Antibody Fv variants against a DUF397 domain-containing protein

The starting design is an antibody Fv: VH: EVKLVESGGGLVQPGGSLKLSCAASGIIFSSNDMSWVRQTPEKRLEWVAYINKDGSQKYYPDTVKGRFTISRDNAKNSLYLQMSSLRSEDTAMYYCARNLSPYEFRGGMDVWGAGTTVTVSS VL: DIQMTQSPSSLSASLGGKVTITCKASQDTMKFLAWYQHKPGKGPRLLIQYATRLRPDIPSRFTGSGSGRDYSFSISNLEPEDIAIYYCLQAWSDPTFGGGTQLEIK

Its target is a DUF397 domain-containing protein: MNKNDLDPAWLEEQLARAEWQTASSGGTNCVEVAFLDSAIVAIRDSKNQHKPPHIFDDAEYDAFVDGIMRGKLRRA

Computed backbone of the complex, before any changes:
Amino acid sequence: MNKNDLDPAWLEEQLARAEWQTASSGGTNCVEVAFLDSAIVAIRDSKNQHKPPHIFDDAEYDAFVDGIMRGKLRRA
Amino acid sequence: EVKLVESGGGLVQPGGSLKLSCAASGIIFSSNDMSWVRQTPEKRLEWVAYINKDGSQKYYPDTVKGRFTISRDNAKNSLYLQMSSLRSEDTAMYYCARNLSPYEFRGGMDVWGAGTTVTVSS
Amino acid sequence: DIQMTQSPSSLSASLGGKVTITCKASQDTMKFLAWYQHKPGKGPRLLIQYATRLRPDIPSRFTGSGSGRDYSFSISNLEPEDIAIYYCLQAWSDPTFGGGTQLEIK
Repeated sequence: MNKNDLDPAWLEEQLARAEWQTASSGGTNCVEVAFLDSAIVAIRDSKNQHKPPHIFDDAEYDAFVDGIMRGKLRRA
Repeated sequence: EVKLVESGGGLVQPGGSLKLSCAASGIIFSSNDMSWVRQTPEKRLEWVAYINKDGSQKYYPDTVKGRFTISRDNAKNSLYLQMSSLRSEDTAMYYCARNLSPYEFRGGMDVWGAGTTVTVSS
Repeated sequence: DIQMTQSPSSLSASLGGKVTITCKASQDTMKFLAWYQHKPGKGPRLLIQYATRLRPDIPSRFTGSGSGRDYSFSISNLEPEDIAIYYCLQAWSDPTFGGGTQLEIK
């Protein structure tokens, strides 16, 4: 789906019911990911939840995950 | 009919303090997120505070963070803005407003009061 | 923070005419964009939310359009009651307003 065609009322409702996931355990200091309907992915900072999430389609998210798995995005 | 009425504005010296009030009627106040927005003498609108319906979340822009505190008393249908360390650039008409969406401020603000004037001058 | 650049700062137009006001955002606002009318002695009045959605009881001669970073607002068939300052508001992030447009009718 082209994220630029998203209906804002729909997106607002999706974010309100989003189930946020994290890779870390027990902490509040992490990146959170939510998988929304229509293969949309939202990513946010758990310490700044009032800030807007970043919105991606599944192809964008998959490319990001693939890059991490190949070691392309490691810190120097 | 939903109605918001601000009060508590006035003239204050720089460095001073002032507490604004907003009385709400015609709504279930405790079910609504609320904001304060100001209009400067140059006619710019600036959001200055947000509080969610139970008061557990409050947000401010950097321009007022640490100097302004938003609060609410749901039993009295009242919203407040405590302003301290006031500066000349805080001179403005201050409005209280109801946030339209239950999802924070993304739906905009649909009900506004008529405002109360704050003048910070020596 | 998302900055909103609103143009023009003032307009003068004839009764029955049409005007268009634009707002450009520094970042994508995902169509969380509202338009307000503000008259002296009153609080601002919400006209349009979500870039294009007209509020109840607002005449259809008010229209909004746009997406991403670029938004437009138009008033057709101008009436004397339309004299006001108009503002856009982005509400995707912490709210920020455009600088306003003073509309005069000659």

The Fv sits across a target helix that includes P8 to A16 and a loop running from Q49 to P53. On the helix, light-chain F32 and Y50 lie against P8, heavy-chain Y103 rests on A16, and light-chain Y50 and heavy-chain S101 hydrogen-bond to E12. On the loop, heavy-chain Y59 meets H50 and light-chain D94 pairs with K51. Light-chain W92 spans both regions.

Residues are numbered sequentially along each chain, not by an antibody scheme. All structures and binding effects here come from computation, not from measurement.

1. Light-chain M30R and S93D together rank higher than the start. R30 gives up the methionine's contact with target L11, stays against I55 and hydrogen-bonds to the K3 backbone. D93 remains on target P52 and adds a salt bridge to K51, which also pairs with light-chain D1. Heavy-chain R106 gains a bond to the target H50 backbone, while light-chain R53 loses its bridge to target D7. The new polar contacts plausibly outweigh the losses, and both mutations are carried forward.

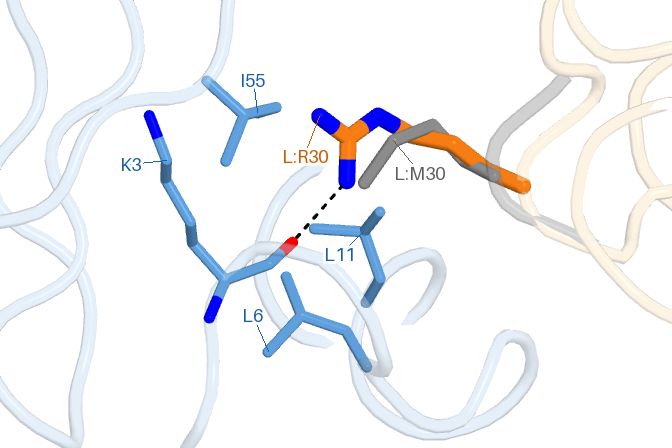
Light-chain M30R near target K3, L6, L11 and I55, with the old side chain gray, the new one orange and target residues blue. The close-ups each come from a single predicted structure, whose polar contacts are dashed; a bond that most other predictions lack is treated as absent in the text.

2. Light-chain Y50P ranks lower than the best design so far. Tyrosine covers target P8, A9 and E12 and hydrogen-bonds to E12, whereas proline reaches only P8. Heavy-chain Y103 shifts from target L15 and A16 toward P8 and A9. A new salt bridge from heavy-chain R106 to target E12 apparently fails to make up the difference.

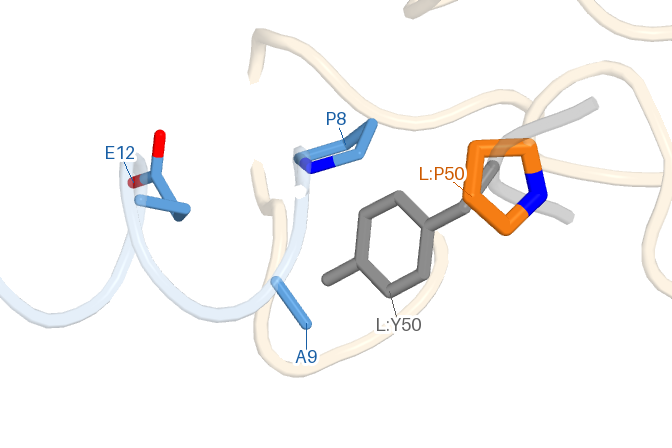
Light-chain Y50P beside target P8, A9 and E12.

3. The variant with light-chain Y50H and W92Y ranks lower. Histidine preserves the hydrogen bond to target E12 and the contacts with P8 and A9. At position 92, tyrosine keeps target P52 but loses L11, L15, P53 and I55. Uncovering this hydrophobic patch is the likelier cost, though neither mutation is tested alone.

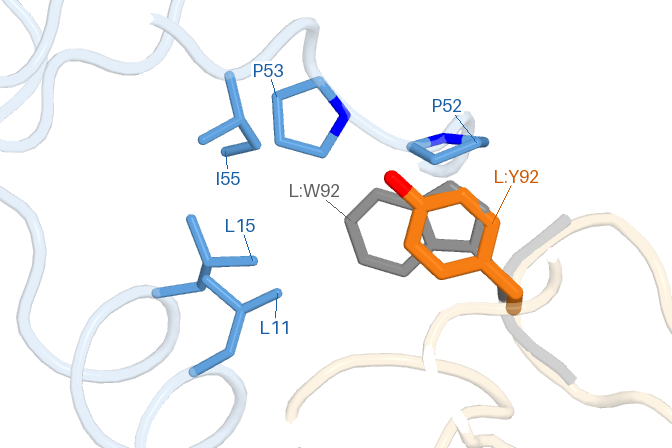
Light-chain W92Y with target L11, L15, P52, P53 and I55.

4. With heavy-chain R106V and light-chain D93N, the design ranks far lower. Valine cannot replace the arginine's hydrogen bond to the target H50 backbone and finds no lasting contact. Neutral N93 still touches target P52 but has no salt bridge to K51, and light-chain D1 loses its bridge too. Together, the mutations appear to undo much of the polar hold on the loop.

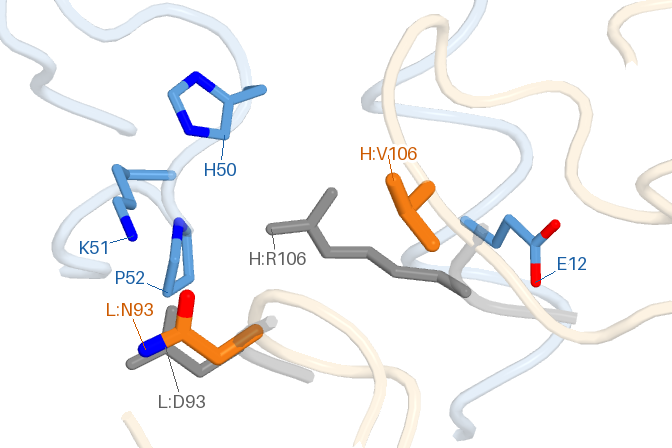
Light-chain D93N and heavy-chain R106V with target E12, H50, K51 and P52.

5. Light-chain K31M combined with F32L ranks lower. Both new side chains still meet target P8, but methionine drops the salt bridge to D5, and leucine loses the phenyl ring's contacts with L11 and E12. Either loss could account for this result.

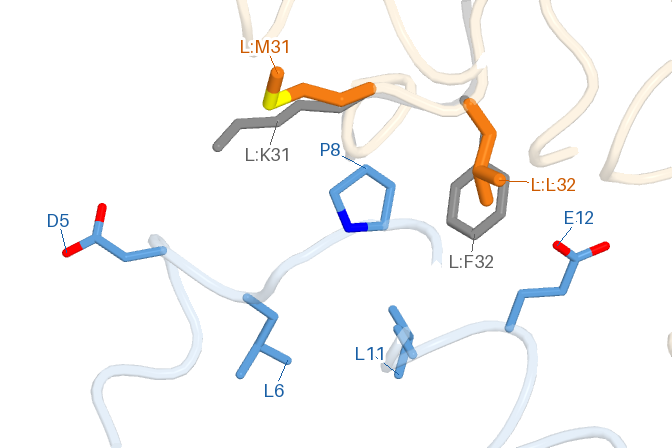
Light-chain F32L and K31M with target D5, L6, P8, L11 and E12.

6. Heavy-chain P102L and light-chain D94E give a variant that ranks higher. Unlike proline, leucine has a backbone NH to donate, and L102 makes a backbone hydrogen bond to target E12 while trading contact with A16 for E13. E94 loses the salt bridge to target K51 but keeps the hydrogen bond to H50 and now lies against that residue. The gain may come from either site, and both mutations are kept.

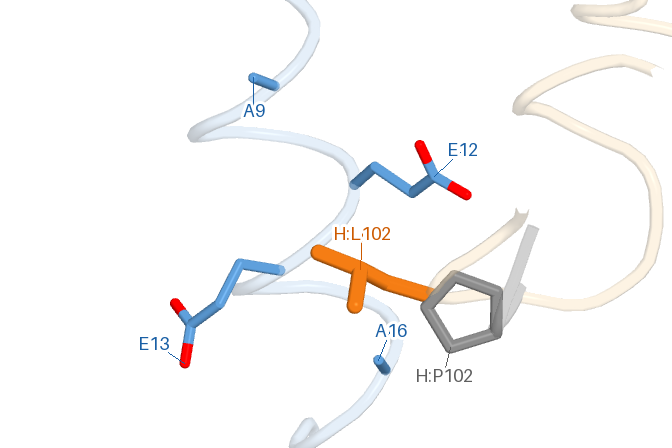
Heavy-chain P102L beside target A9, E12, E13 and A16.

7. Light-chain Y50K ranks far lower. The variant cannot be placed reliably on the target, so its contacts are unknown. Although lysine could in principle pair with target E12, a flexible, charged chain is probably a poor substitute for a ring lying over P8 and A9.

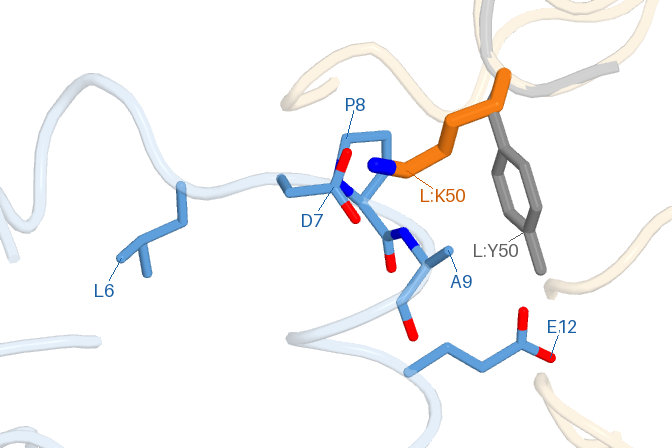
Light-chain Y50K, laid onto the earlier design's pose, with target L6, D7, P8, A9 and E12.

8. Pairing heavy-chain L102I with light-chain Y50L lowers the rank. Isoleucine retains the contacts of L102 and adds target A16. Light-chain L50 still covers target P8 and A9 but cannot hydrogen-bond to E12. That missing bond is the visible loss, although a cost from the β-branched isoleucine cannot be excluded.

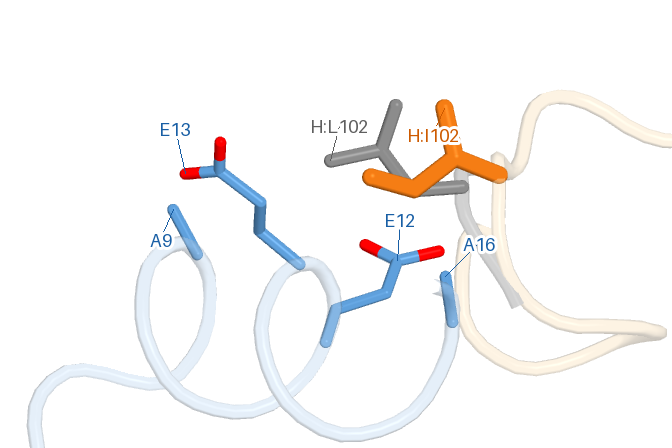
Heavy-chain L102I beside target A9, E12, E13 and A16.

9. The light-chain F32Y variant ranks lower. The ring stays against target P8 and E12, and the tyrosine adds hydrogen bonding to the target backbone there. The contacts do not explain the drop. One possibility is that burying the hydroxyl costs more than its bonds return.

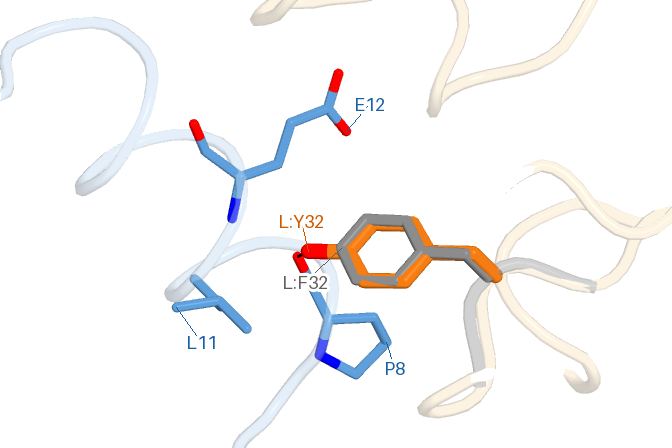
Light-chain F32Y with target P8, L11 and E12.

10. Heavy-chain E104I ranks higher. Glutamate touches only target H50, with no salt bridge, while isoleucine lies against both Q49 and H50. Heavy-chain Q57 also gains a hydrogen bond to target Q49, though heavy-chain Y103 loses some contact with E12. A nonpolar side chain seems better suited to a site where the charge has no partner. This variant becomes the best design so far.

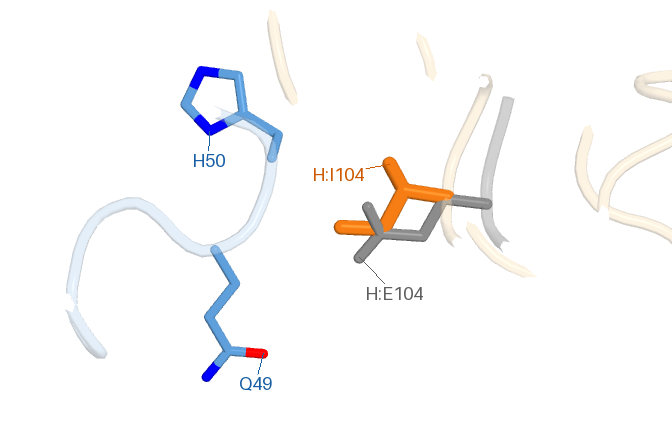
Heavy-chain E104I beside target Q49 and H50.

11. Light-chain R30I leaves the rank about the same. The hydrogen bond to the target K3 backbone and the contact with I55 go, and isoleucine only grazes K3, N4, P8 and L11. Light-chain K31 lets go of target D5, but it and light-chain D28 form hydrogen bonds with target N4, which may compensate. R30 is retained.

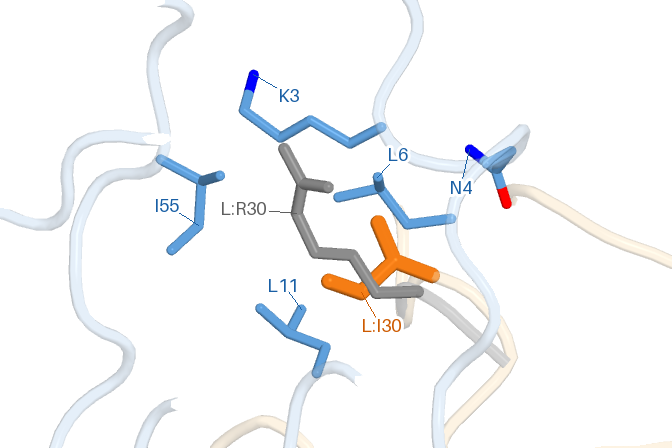
Light-chain R30I with target K3, N4, L6, L11 and I55.

12. On its own, light-chain K31M ranks about level with the best design so far. Methionine stays on target P8 without the salt bridge to D5, so that bridge appears dispensable. This points to light-chain F32L as the cost in variant 5, although the surrounding design has since changed. K31 stays.

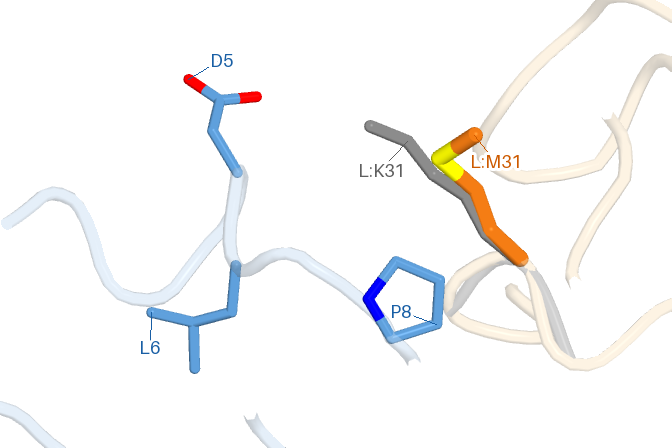
Light-chain K31M with target D5, L6 and P8.

13. Heavy-chain L102V with light-chain Y50R ranks far lower. No dependable model of the complex emerges, so there are no new contacts to compare. The resemblance to variant 7 suggests that a long, positive side chain fits poorly where tyrosine meets target P8, A9 and E12, but the valine may contribute.

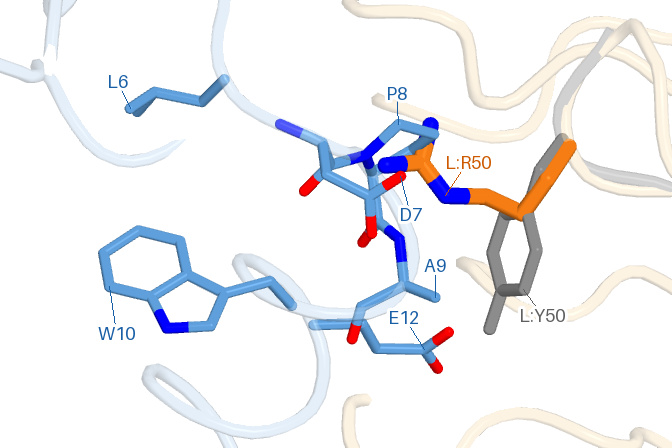
Light-chain Y50R, laid onto the earlier design's pose, with target L6, D7, P8, A9, W10 and E12.

14. Heavy-chain L102P and light-chain D93S, both returns to starting residues, rank far lower. Proline loses the backbone hydrogen bond to target E12 and the contact with E13, and neighbouring heavy-chain Y103 loses its bonds to target E12 and R44. Serine keeps target P52 but not the salt bridge to K51. Loosening helix and loop at once may explain the size of the drop.

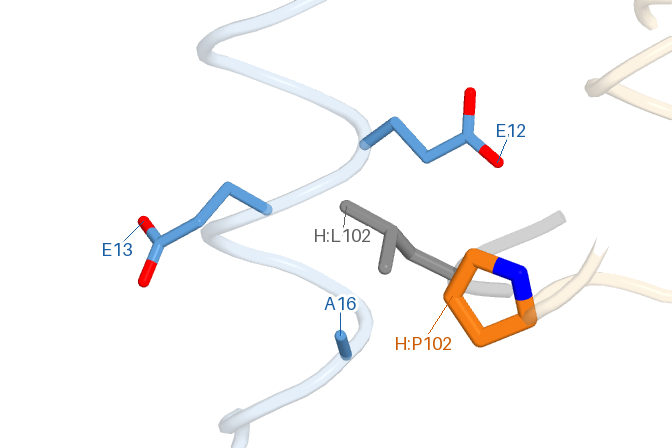
Heavy-chain L102P beside target E12, E13 and A16.

15. With heavy-chain Y59K, the design ranks lower. Lysine still touches target H50, but heavy-chain Q57 loses its hydrogen bond to target Q49, and light-chain W92 loses target L15. The tyrosine ring may help seat the loop in a way that a flexible chain does not.

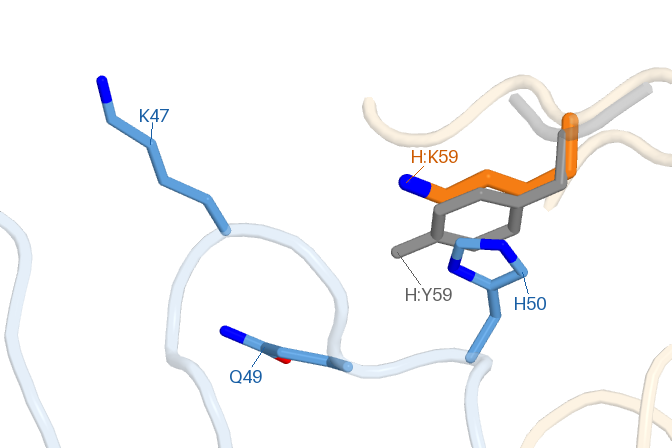
Heavy-chain Y59K with target K47, Q49 and H50.

The best design overall is variant 10: VH: EVKLVESGGGLVQPGGSLKLSCAASGIIFSSNDMSWVRQTPEKRLEWVAYINKDGSQKYYPDTVKGRFTISRDNAKNSLYLQMSSLRSEDTAMYYCARNLSLYIFRGGMDVWGAGTTVTVSS VL: DIQMTQSPSSLSASLGGKVTITCKASQDTRKFLAWYQHKPGKGPRLLIQYATRLRPDIPSRFTGSGSGRDYSFSISNLEPEDIAIYYCLQAWDEPTFGGGTQLEIK

It carries heavy-chain P102L and E104I and light-chain M30R, S93D and D94E. It ranks far higher than the start in predicted binding, and its interface is modelled with confidence.

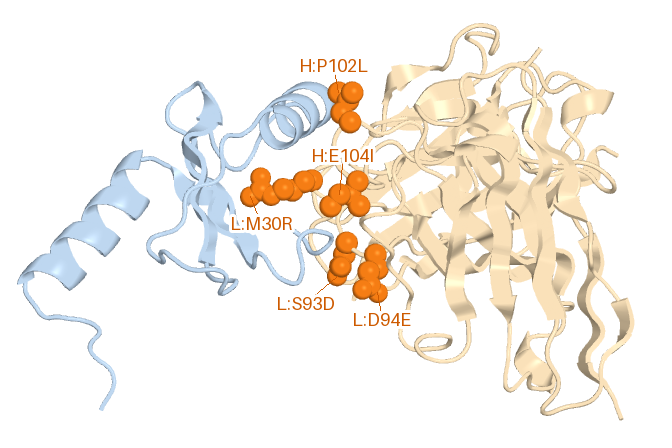
The final complex, with the target pale blue, the binder pale orange and side chains that differ from the start as orange spheres.

On the target helix, the predictions favor aromatic rings over P8, A9 and L11, together with hydrogen bonds to E12. Light-chain Y50 supplies both ring and donor, and light-chain 32 does best as phenylalanine. Heavy-chain 102 does best as leucine, with a backbone free to bond to target E12, although it is never changed alone. Beside it, heavy-chain Y103 links the helix to target R44 and Q49, while the broad ring of light-chain W92 covers the hydrophobic patch between helix and loop.

On the target loop, the predictions favor an acid at light-chain 93 facing K51, and heavy-chain R106 and light-chain E94 hydrogen-bonding to H50, all on the evidence of paired mutations. Single mutations support a nonpolar side chain at heavy-chain 104 and tyrosine at heavy-chain 59, both against target H50. Light-chain 30 and 31, near the target's N-terminus, tolerate the nonpolar replacements tried singly.

The changes to avoid are proline or a long, positive side chain at light-chain 50, lysine at heavy-chain 59, an added hydroxyl at light-chain 32 and, probably, smaller side chains at light-chain 32 and 92. Removing the light-chain 93 charge together with either heavy-chain R106 or L102 is predicted to be especially costly.